Engineer: The target is a bacterial protein annotated as N-methyl-D-aspartate receptor NMDAR2C subunit, possibly one domain of it: MANPSQSRWSELWQRLGGQGDGSVIYEDLFKRYHEPHRAYHNFAHIEQCLLEFGSLRSLASNPDAIELAIWFHDAVYDTHAKDNEELSAELAVDVMQSAAIPASLIQTVSNLILATKHAAMPADPDAALFVDVDLSILGQSAEKFDEYEFQIRQEYNWVESKAFIEGRSRILEIFVKRPRIYSTECFHQKYENQARENLARSIARLKTGV

The starting design is a 75-residue minibinder: SLIRNIARIAKEAKSLEQTAKILEALNNMFANAIGMTDEEWKEILRELIRYLEENGGDEISRELAEFTKEILAAL

Predicted structure:
Amino acid sequence: MANPSQSRWSELWQRLGGQGDGSVIYEDLFKRYHEPHRAYHNFAHIEQCLLEFGSLRSLASNPDAIELAIWFHDAVYDTHAKDNEELSAELAVDVMQSAAIPASLIQTVSNLILATKHAAMPADPDAALFVDVDLSILGQSAEKFDEYEFQIRQEYNWVESKAFIEGRSRILEIFVKRPRIYSTECFHQKYENQARENLARSIARLKTGV
Amino acid sequence: SLIRNIARIAKEAKSLEQTAKILEALNNMFANAIGMTDEEWKEILRELIRYLEENGGDEISRELAEFTKEILAAL
């Protein structure tokens, strides 16, 4: 019996017109997102991104490209590496090419995945929406955000505490300094204020070591 | 400031090898941070280089600045 996430994947694969067995791809993604080093960047993160995007599909020019990008964008994840997004995009390209998906769609998905690394305020509306979906964790409840910060600390457990505190504080401060954390109006209205409260609370905690 | 804190932590390691490990760890954290852009991290590295060169005169500061330039060039 397929679970809801597997059914969602199967429906996406059918809409894309992909050749070959989509369930094999799902099983590979499932295994990747259950790797033991993933405290935050796991299957639950993908499910949350799909949930956040699902209510906003009508805002996208190419909603199926965004859903495919969600599934693949963290498929390769190792905190010791610096090219996770590139390798994740390459995996998505390889899968889509093997399935005879049109080159224009492949390029769109690849660009979306890379936008999570290269664009604070993407000019492309679909990229802006996708990046905001990925950033939605920042605007969750204080409890969920604090759990996320703990999970990030676990993924960087190999980093010495002083270095982690300084690096993490700076990353969070960069978001605070942006005129807008969320570039789309829907995510800005929904999450901007809560995200700024979460960031300020975490920065303060990091500076005190409590 | 943040740049001064990064430089202080690096100098507390008291060796270029330990300093390089700290910078590589920070580089990895920024490269993988949700929604973080390469340009935002590049700006931090440029600020660190400027700080070290303006406050340099000692061998550790000069070597760290050159190593930081290598990281920046690889991005």

How do they meet?

Analyst: Mostly through the binder's second helix. Its Met29, Phe30 and Ala33 lie against a target surface that includes Phe164, Gly167 and Ile171, while its Asn28 and Asn32 hydrogen-bond to the target loop around His80. All structures and outcomes here are computed, not measured, and may be mistaken.

Engineer: Call the best design so far the reference. What does the binder mutation Asn32→Phe do?

Analyst: Asn32 hydrogen-bonds to target Asn84 and the Ala81 backbone. The mutation is predicted to destabilize the complex greatly. No reliable binding arrangement emerges, perhaps because a bulky ring cannot replace those polar bonds.

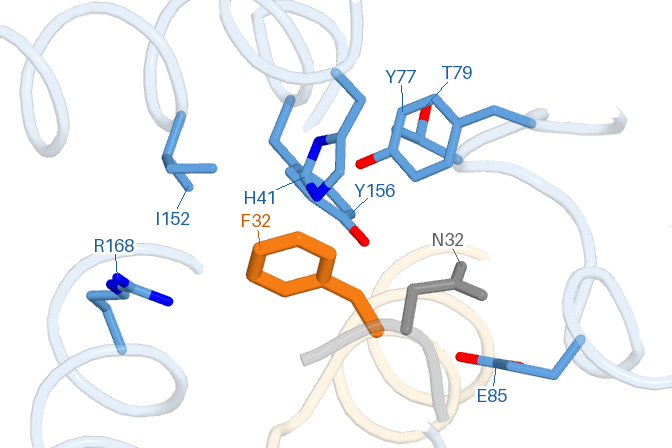
Asn32→Phe, with the old side chain gray, the new one orange, and target residues including Thr79, Glu85 and Tyr156 blue. These views use one predicted model apiece and draw its polar contacts as dashes; the description keeps to bonds found in a majority of the models.

Engineer: And Ile34→Lys with Asp38→Tyr?

Analyst: Ile34 rests on target Leu135, and Asp38, in helix 3, grazes target Lys117. Together the mutations are predicted to be strongly destabilizing. The binder's placement becomes uncertain. A charge at a hydrophobic contact may be costly, but either mutation could be responsible.

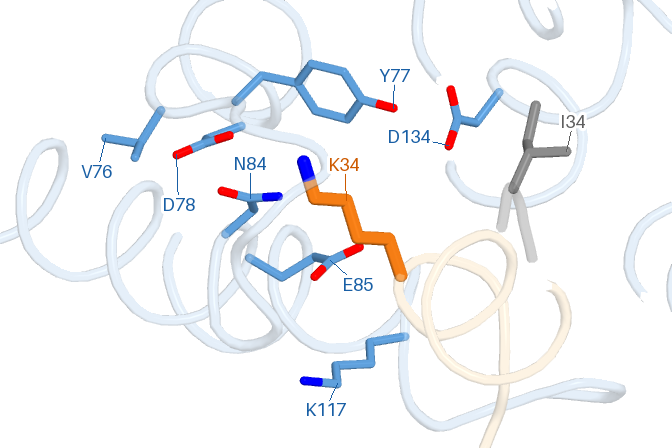
Ile34→Lys, overlaid on the earlier pose, near target Asn84, Glu85 and Lys117.

Engineer: What about Leu26→Phe?

Analyst: Leu26, in helix 2, only just reaches target Ala163 and Gly167. Phenylalanine is predicted to stabilize the complex, and this variant becomes the reference. The ring packs against both residues and target Glu166, probably filling space that leucine leaves open. Binder Asn28 also gains a backbone hydrogen bond to target Tyr156.

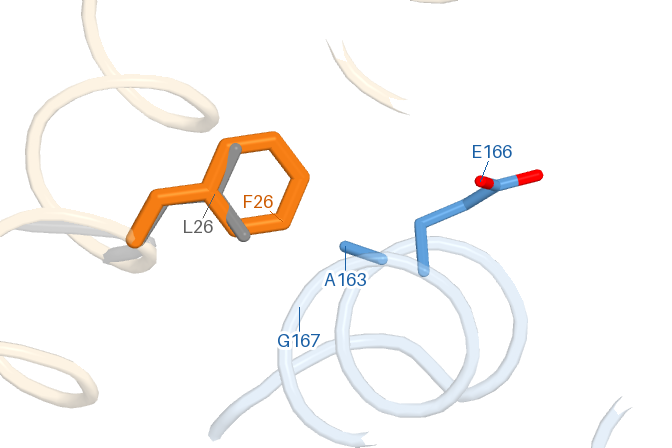
Leu26→Phe beside target Ala163, Glu166 and Gly167.

Engineer: How does Asn5→Leu with Phe30→Tyr fare?

Analyst: Asn5, in helix 1, hydrogen-bonds to target Glu166, and Phe30 contacts target Arg170, Ile171 and Ile174. The prediction is a much less stable complex. Leu5 still touches Glu166 but cannot bond to it, while Tyr30 bonds to the target's Gly167 backbone and leaves Ile174. Binder Phe26 also loses Glu166. The new bond apparently does not repay these losses.

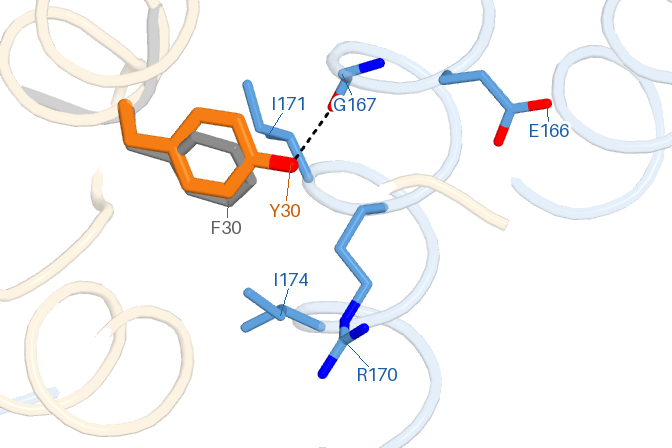
Phe30→Tyr among target Gly167, Arg170, Ile171 and Ile174.

Engineer: Take Ser1→Tyr with Met29→Ile.

Analyst: Ser1, at the binder's tip, brushes target Glu166. Met29 nestles among target Tyr156, Phe164, Gly167 and Arg168. This pair is predicted to destabilize the complex severely, leaving no dependable structure from which to assign blame.

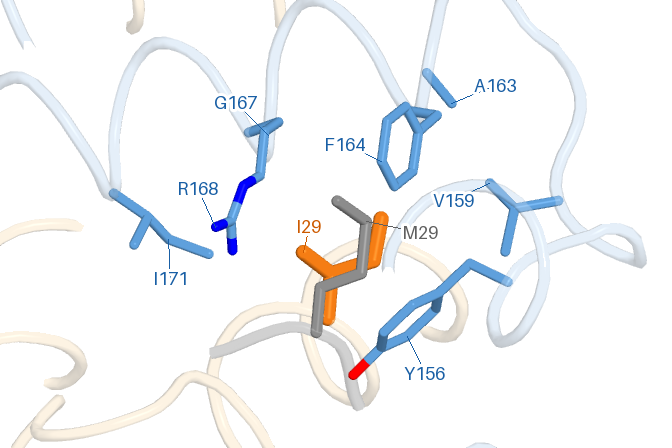
Met29→Ile among target Tyr156, Phe164 and Arg168.

Engineer: And Met29→Val alone?

Analyst: This isolates the side chain in that same pocket, and a large destabilization is again predicted. The contacts cannot be trusted, but the likely lesson is that short, branched valine cannot reach where flexible methionine does. Isoleucine may share the problem.

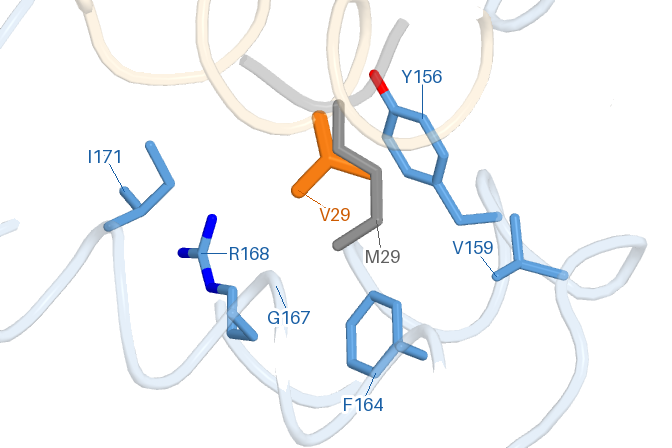
Met29→Val with target Tyr156, Phe164 and Ile171.

Engineer: What happens with Gly35→Trp and Ile44→Asp?

Analyst: Gly35, in the loop after helix 2, bonds through its backbone to target Arg178. Ile44, in helix 3, leans on target Arg170. Predicted stability falls sharply, with no clear docking position. Tryptophan may crowd the turn, or aspartate may spoil hydrophobic packing.

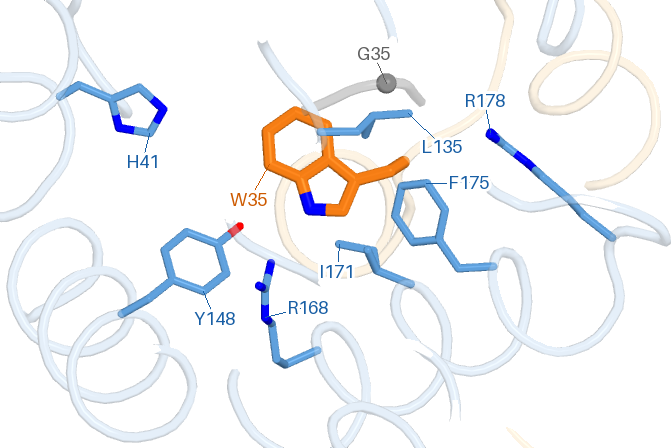
Gly35→Trp, overlaid on the earlier pose, near target Leu135, Phe175 and Arg178.

Engineer: How about Phe26→Glu?

Analyst: The ring covers target Ala163, Glu166 and Gly167. Replacing it is predicted to destabilize the complex greatly. Glu26 forms a salt bridge with target Arg170 but sits near the negative Glu166, which loses its contacts with binder Leu2 and Asn5. Repulsion and the missing ring probably outweigh the bridge.

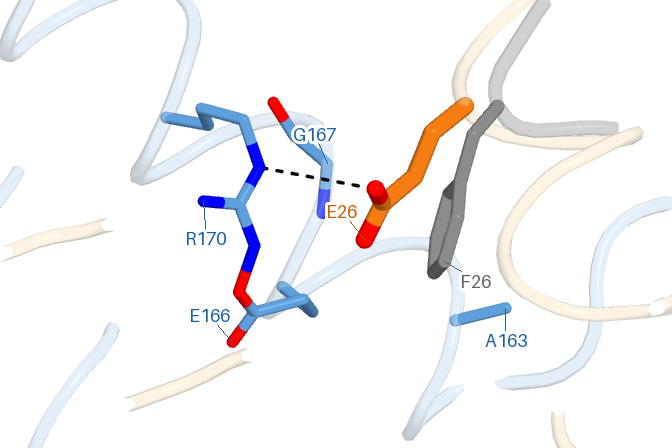
Phe26→Glu near target Glu166 and Arg170.

Engineer: And Ala33→Arg with Ile34→Gly?

Analyst: At the end of helix 2, Ala33 touches target Ile171 and Ile34 touches target Leu135. The variant is predicted to form a far less stable complex, and its geometry is unresolved. Arginine may be too large, while glycine removes a packing side chain.

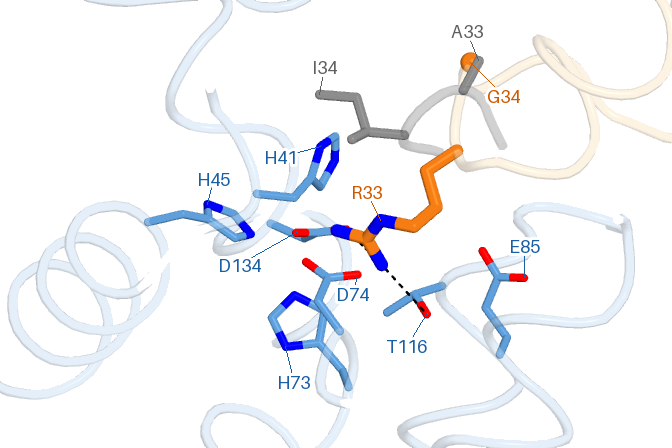
Ala33→Arg and Ile34→Gly with target His41, Glu85 and Asp134.

Engineer: What of Asn27→Asp with Met29→Gly?

Analyst: Asn27 lies against target Lys82, and Met29 occupies the pocket by target Phe164. The mutations are predicted to destabilize the complex heavily. No credible pose results. Emptying the pocket would fit the valine result, though aspartate may contribute.

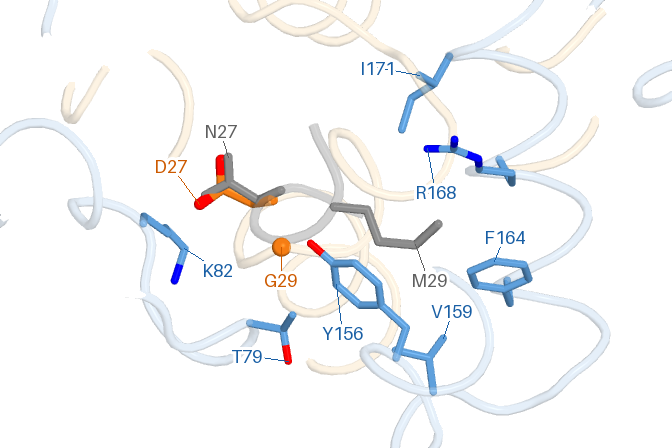
Met29→Gly and Asn27→Asp, overlaid on the earlier pose, with target Lys82, Tyr156 and Phe164.

Engineer: Consider Phe30→Val with Gly35→Phe.

Analyst: Phe30 covers target Arg170, Ile171 and Ile174, and the Gly35 backbone bonds to target Arg178. A major loss of stability is predicted, with the binder's position in doubt. Valine offers less surface and the loop may need glycine's flexibility, but this trial cannot separate the two.

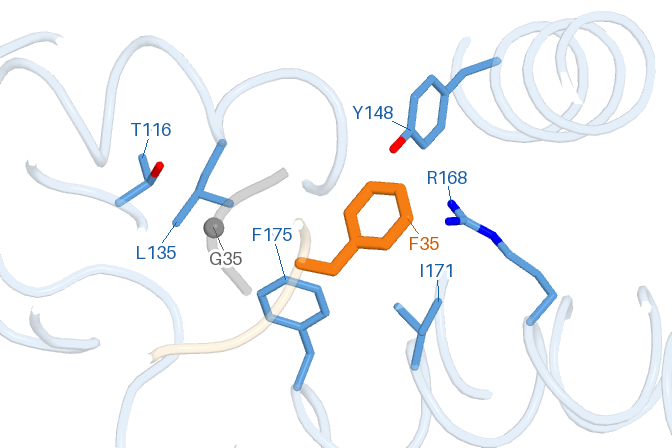
Gly35→Phe, overlaid on the earlier pose, near target Leu135, Ile171 and Phe175.

Engineer: What does Ala25→Lys do?

Analyst: Ala25, in helix 2, sits against target Trp158 and Val159. Lysine is predicted to destabilize the complex markedly. It keeps both contacts and adds a salt bridge to target Glu160, but binder Glu24 and Asn28 lose their bonds to target Lys82, and Asn28 another to target Thr79. The long side chain may disturb how the helix meets that loop.

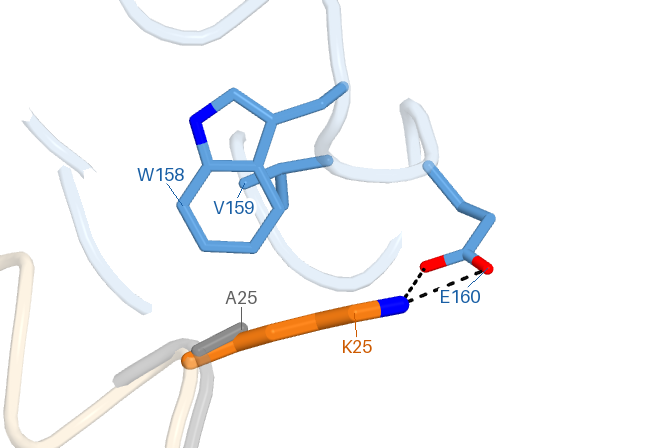
Ala25→Lys beside target Trp158, Val159 and Glu160.

Engineer: And Ala25→Gly with Phe26→Tyr?

Analyst: Ala25 meets target Trp158 and Val159, and Phe26 meets target Ala163, Glu166 and Gly167. The pair is predicted to stabilize the complex greatly, giving a new reference. Tyr26 keeps the ring's contacts, Gly25 only skims its neighbours, and the binder shifts. In helix 1, Ile9 packs against target Lys162 and Glu12 forms a salt bridge with it, while Arg8 no longer holds a like charge nearby. The bridge from binder Glu24 to target Lys82 is lost. Removing the methyl group may let the binder settle differently, though neither mutation is isolated.

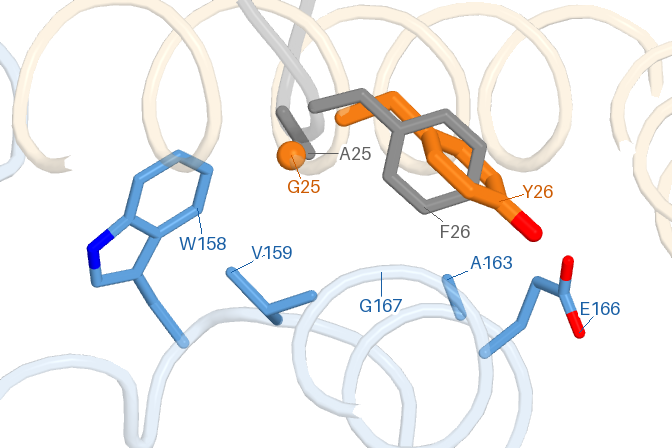
Phe26→Tyr and Ala25→Gly with target Trp158, Val159, Ala163 and Glu166.

Engineer: What about Tyr26→Phe with Asn28→Leu?

Analyst: Tyr26 covers the patch around target Gly167, and Asn28 hydrogen-bonds to the backbone of target Thr79 and His80. The complex is predicted to be strongly destabilized. Phe26 keeps the same partners, whereas Leu28 lies along the target loop without bonding to it. Those missing bonds are the likelier cause.

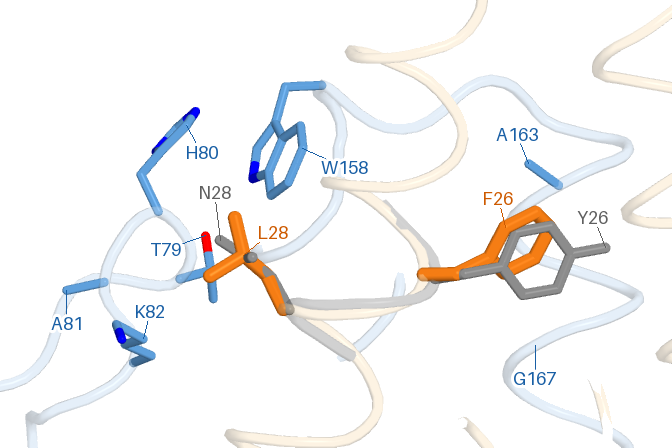
Asn28→Leu and Tyr26→Phe with target Thr79, His80, Lys82 and Gly167.

Engineer: And Tyr26→Phe with Leu64→Val?

Analyst: Tyr26 sits on that same patch, and Leu64, in helix 4, has no consistent target contact. This combination is predicted to stabilize the complex and becomes the reference. Phe26 retains the ring's contacts and Val64 stays off the interface. Binder Met29 gains target Arg168 and Ile171, and binder Ile9 gains target Ala163. The contacts do not reveal which mutation helps, but the result further implicates Leu28 in the previous trial.

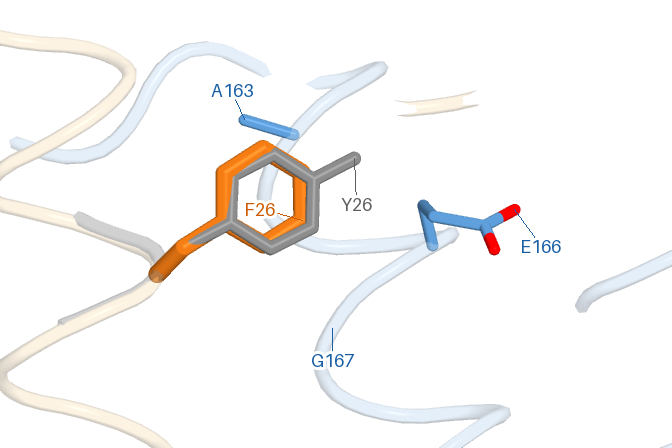
Tyr26→Phe beside target Ala163, Glu166 and Gly167.

Engineer: How does Lys21→Leu with Asn32→Met do?

Analyst: Lys21, in helix 2, rests on target Trp158, and Asn32 now bonds to target Tyr156 and the Ala81 backbone. Predicted stability drops steeply. Leu21 makes no lasting contact, Met32 touches target Ile152, and the binder shifts, its Asn27 and Asn28 leaving target Lys82. Losing a polar anchor plausibly contributes.

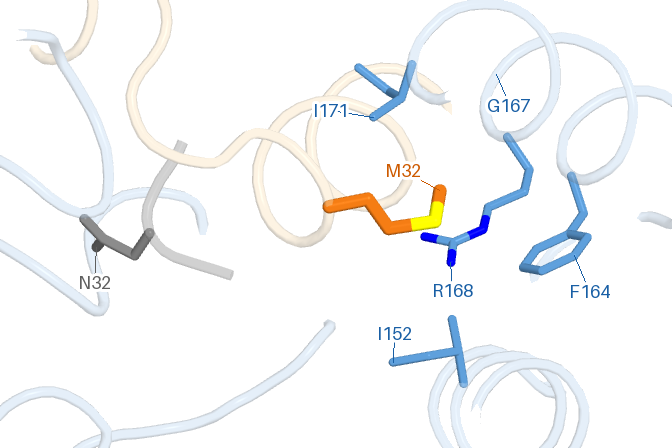
Asn32→Met, with the old binder overlaid on the new pose, near target Ile152, Phe164 and Arg168.

Engineer: What about Phe26→His?

Analyst: Phe26 still spans target Ala163, Glu166 and Gly167. Histidine is predicted to destabilize the complex severely, and yields no trustworthy pose. Since phenylalanine and tyrosine both fit here, its ring may be too small or too polar.

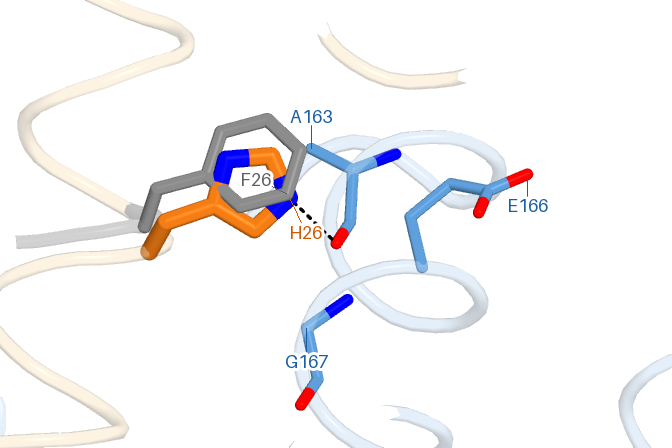
Phe26→His beside target Ala163, Glu166 and Gly167.

Engineer: And Asn32→Leu with Ile34→Tyr?

Analyst: Asn32 bonds to target Ala81 and Tyr156, while Ile34 now lies against target Ile174 and Phe175. A large destabilization is predicted. Leu32 touches target Tyr156 and Ile171 without hydrogen bonds, Tyr34 moves to target Arg170, and binder Ile9 and Phe26 lose some packing. Hydrophobic contact seems a poor substitute for asparagine's bonds, although tyrosine may share the blame.

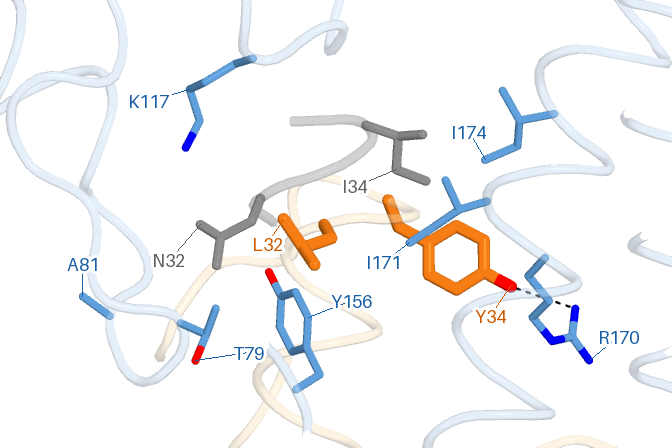
Asn32→Leu and Ile34→Tyr with target Ala81, Tyr156, Arg170 and Ile171.

Engineer: Which design comes out best overall?

Analyst: The one carrying Ala25→Gly, Leu26→Phe and Leu64→Val, predicted to form a far more stable complex than the start: SLIRNIARIAKEAKSLEQTAKILEGFNNMFANAIGMTDEEWKEILRELIRYLEENGGDEISREVAEFTKEILAAL

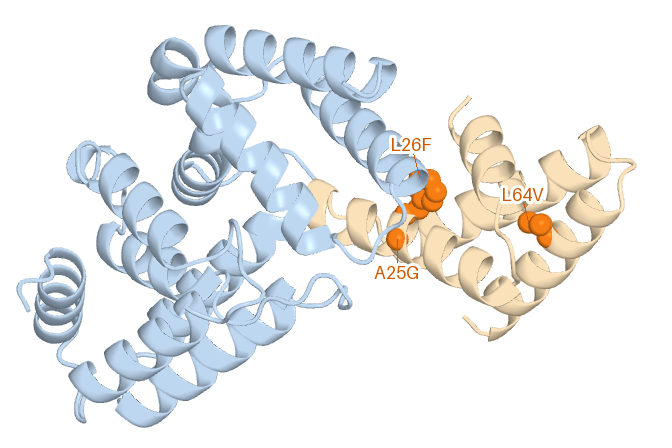
The final complex, with the target pale blue, the binder pale orange and side chains that differ from the start as orange spheres.

Engineer: So what does this target want from a binder?

Analyst: The predictions favor a helix that offers hydrophobic packing to the target's helix and hydrogen bonds to its loop. For packing, they favor a six-membered aromatic ring at binder position 26, over target Ala163 and Gly167, and a long, flexible methionine at 29, beside target Tyr156 and Phe164. For hydrogen bonding, they favor asparagines at binder positions 28 and 32, facing the target backbone from Thr79 to Ala81.

They also favor a very small residue at binder position 25. Keeping the binder's Phe30, Ala33, Ile34 and Gly35 looks prudent, though that evidence comes from paired mutations. Helix 1 adds support, with Asn5 bonding to target Glu166 and Glu12 to target Lys162.

They disfavor glutamate or histidine at binder position 26, short or branched residues at 29, and hydrophobic replacements for Asn28 or Asn32. An added salt bridge is no assurance either: binder Lys25 and Glu26 each make one, yet existing contacts give way and predicted stability falls sharply.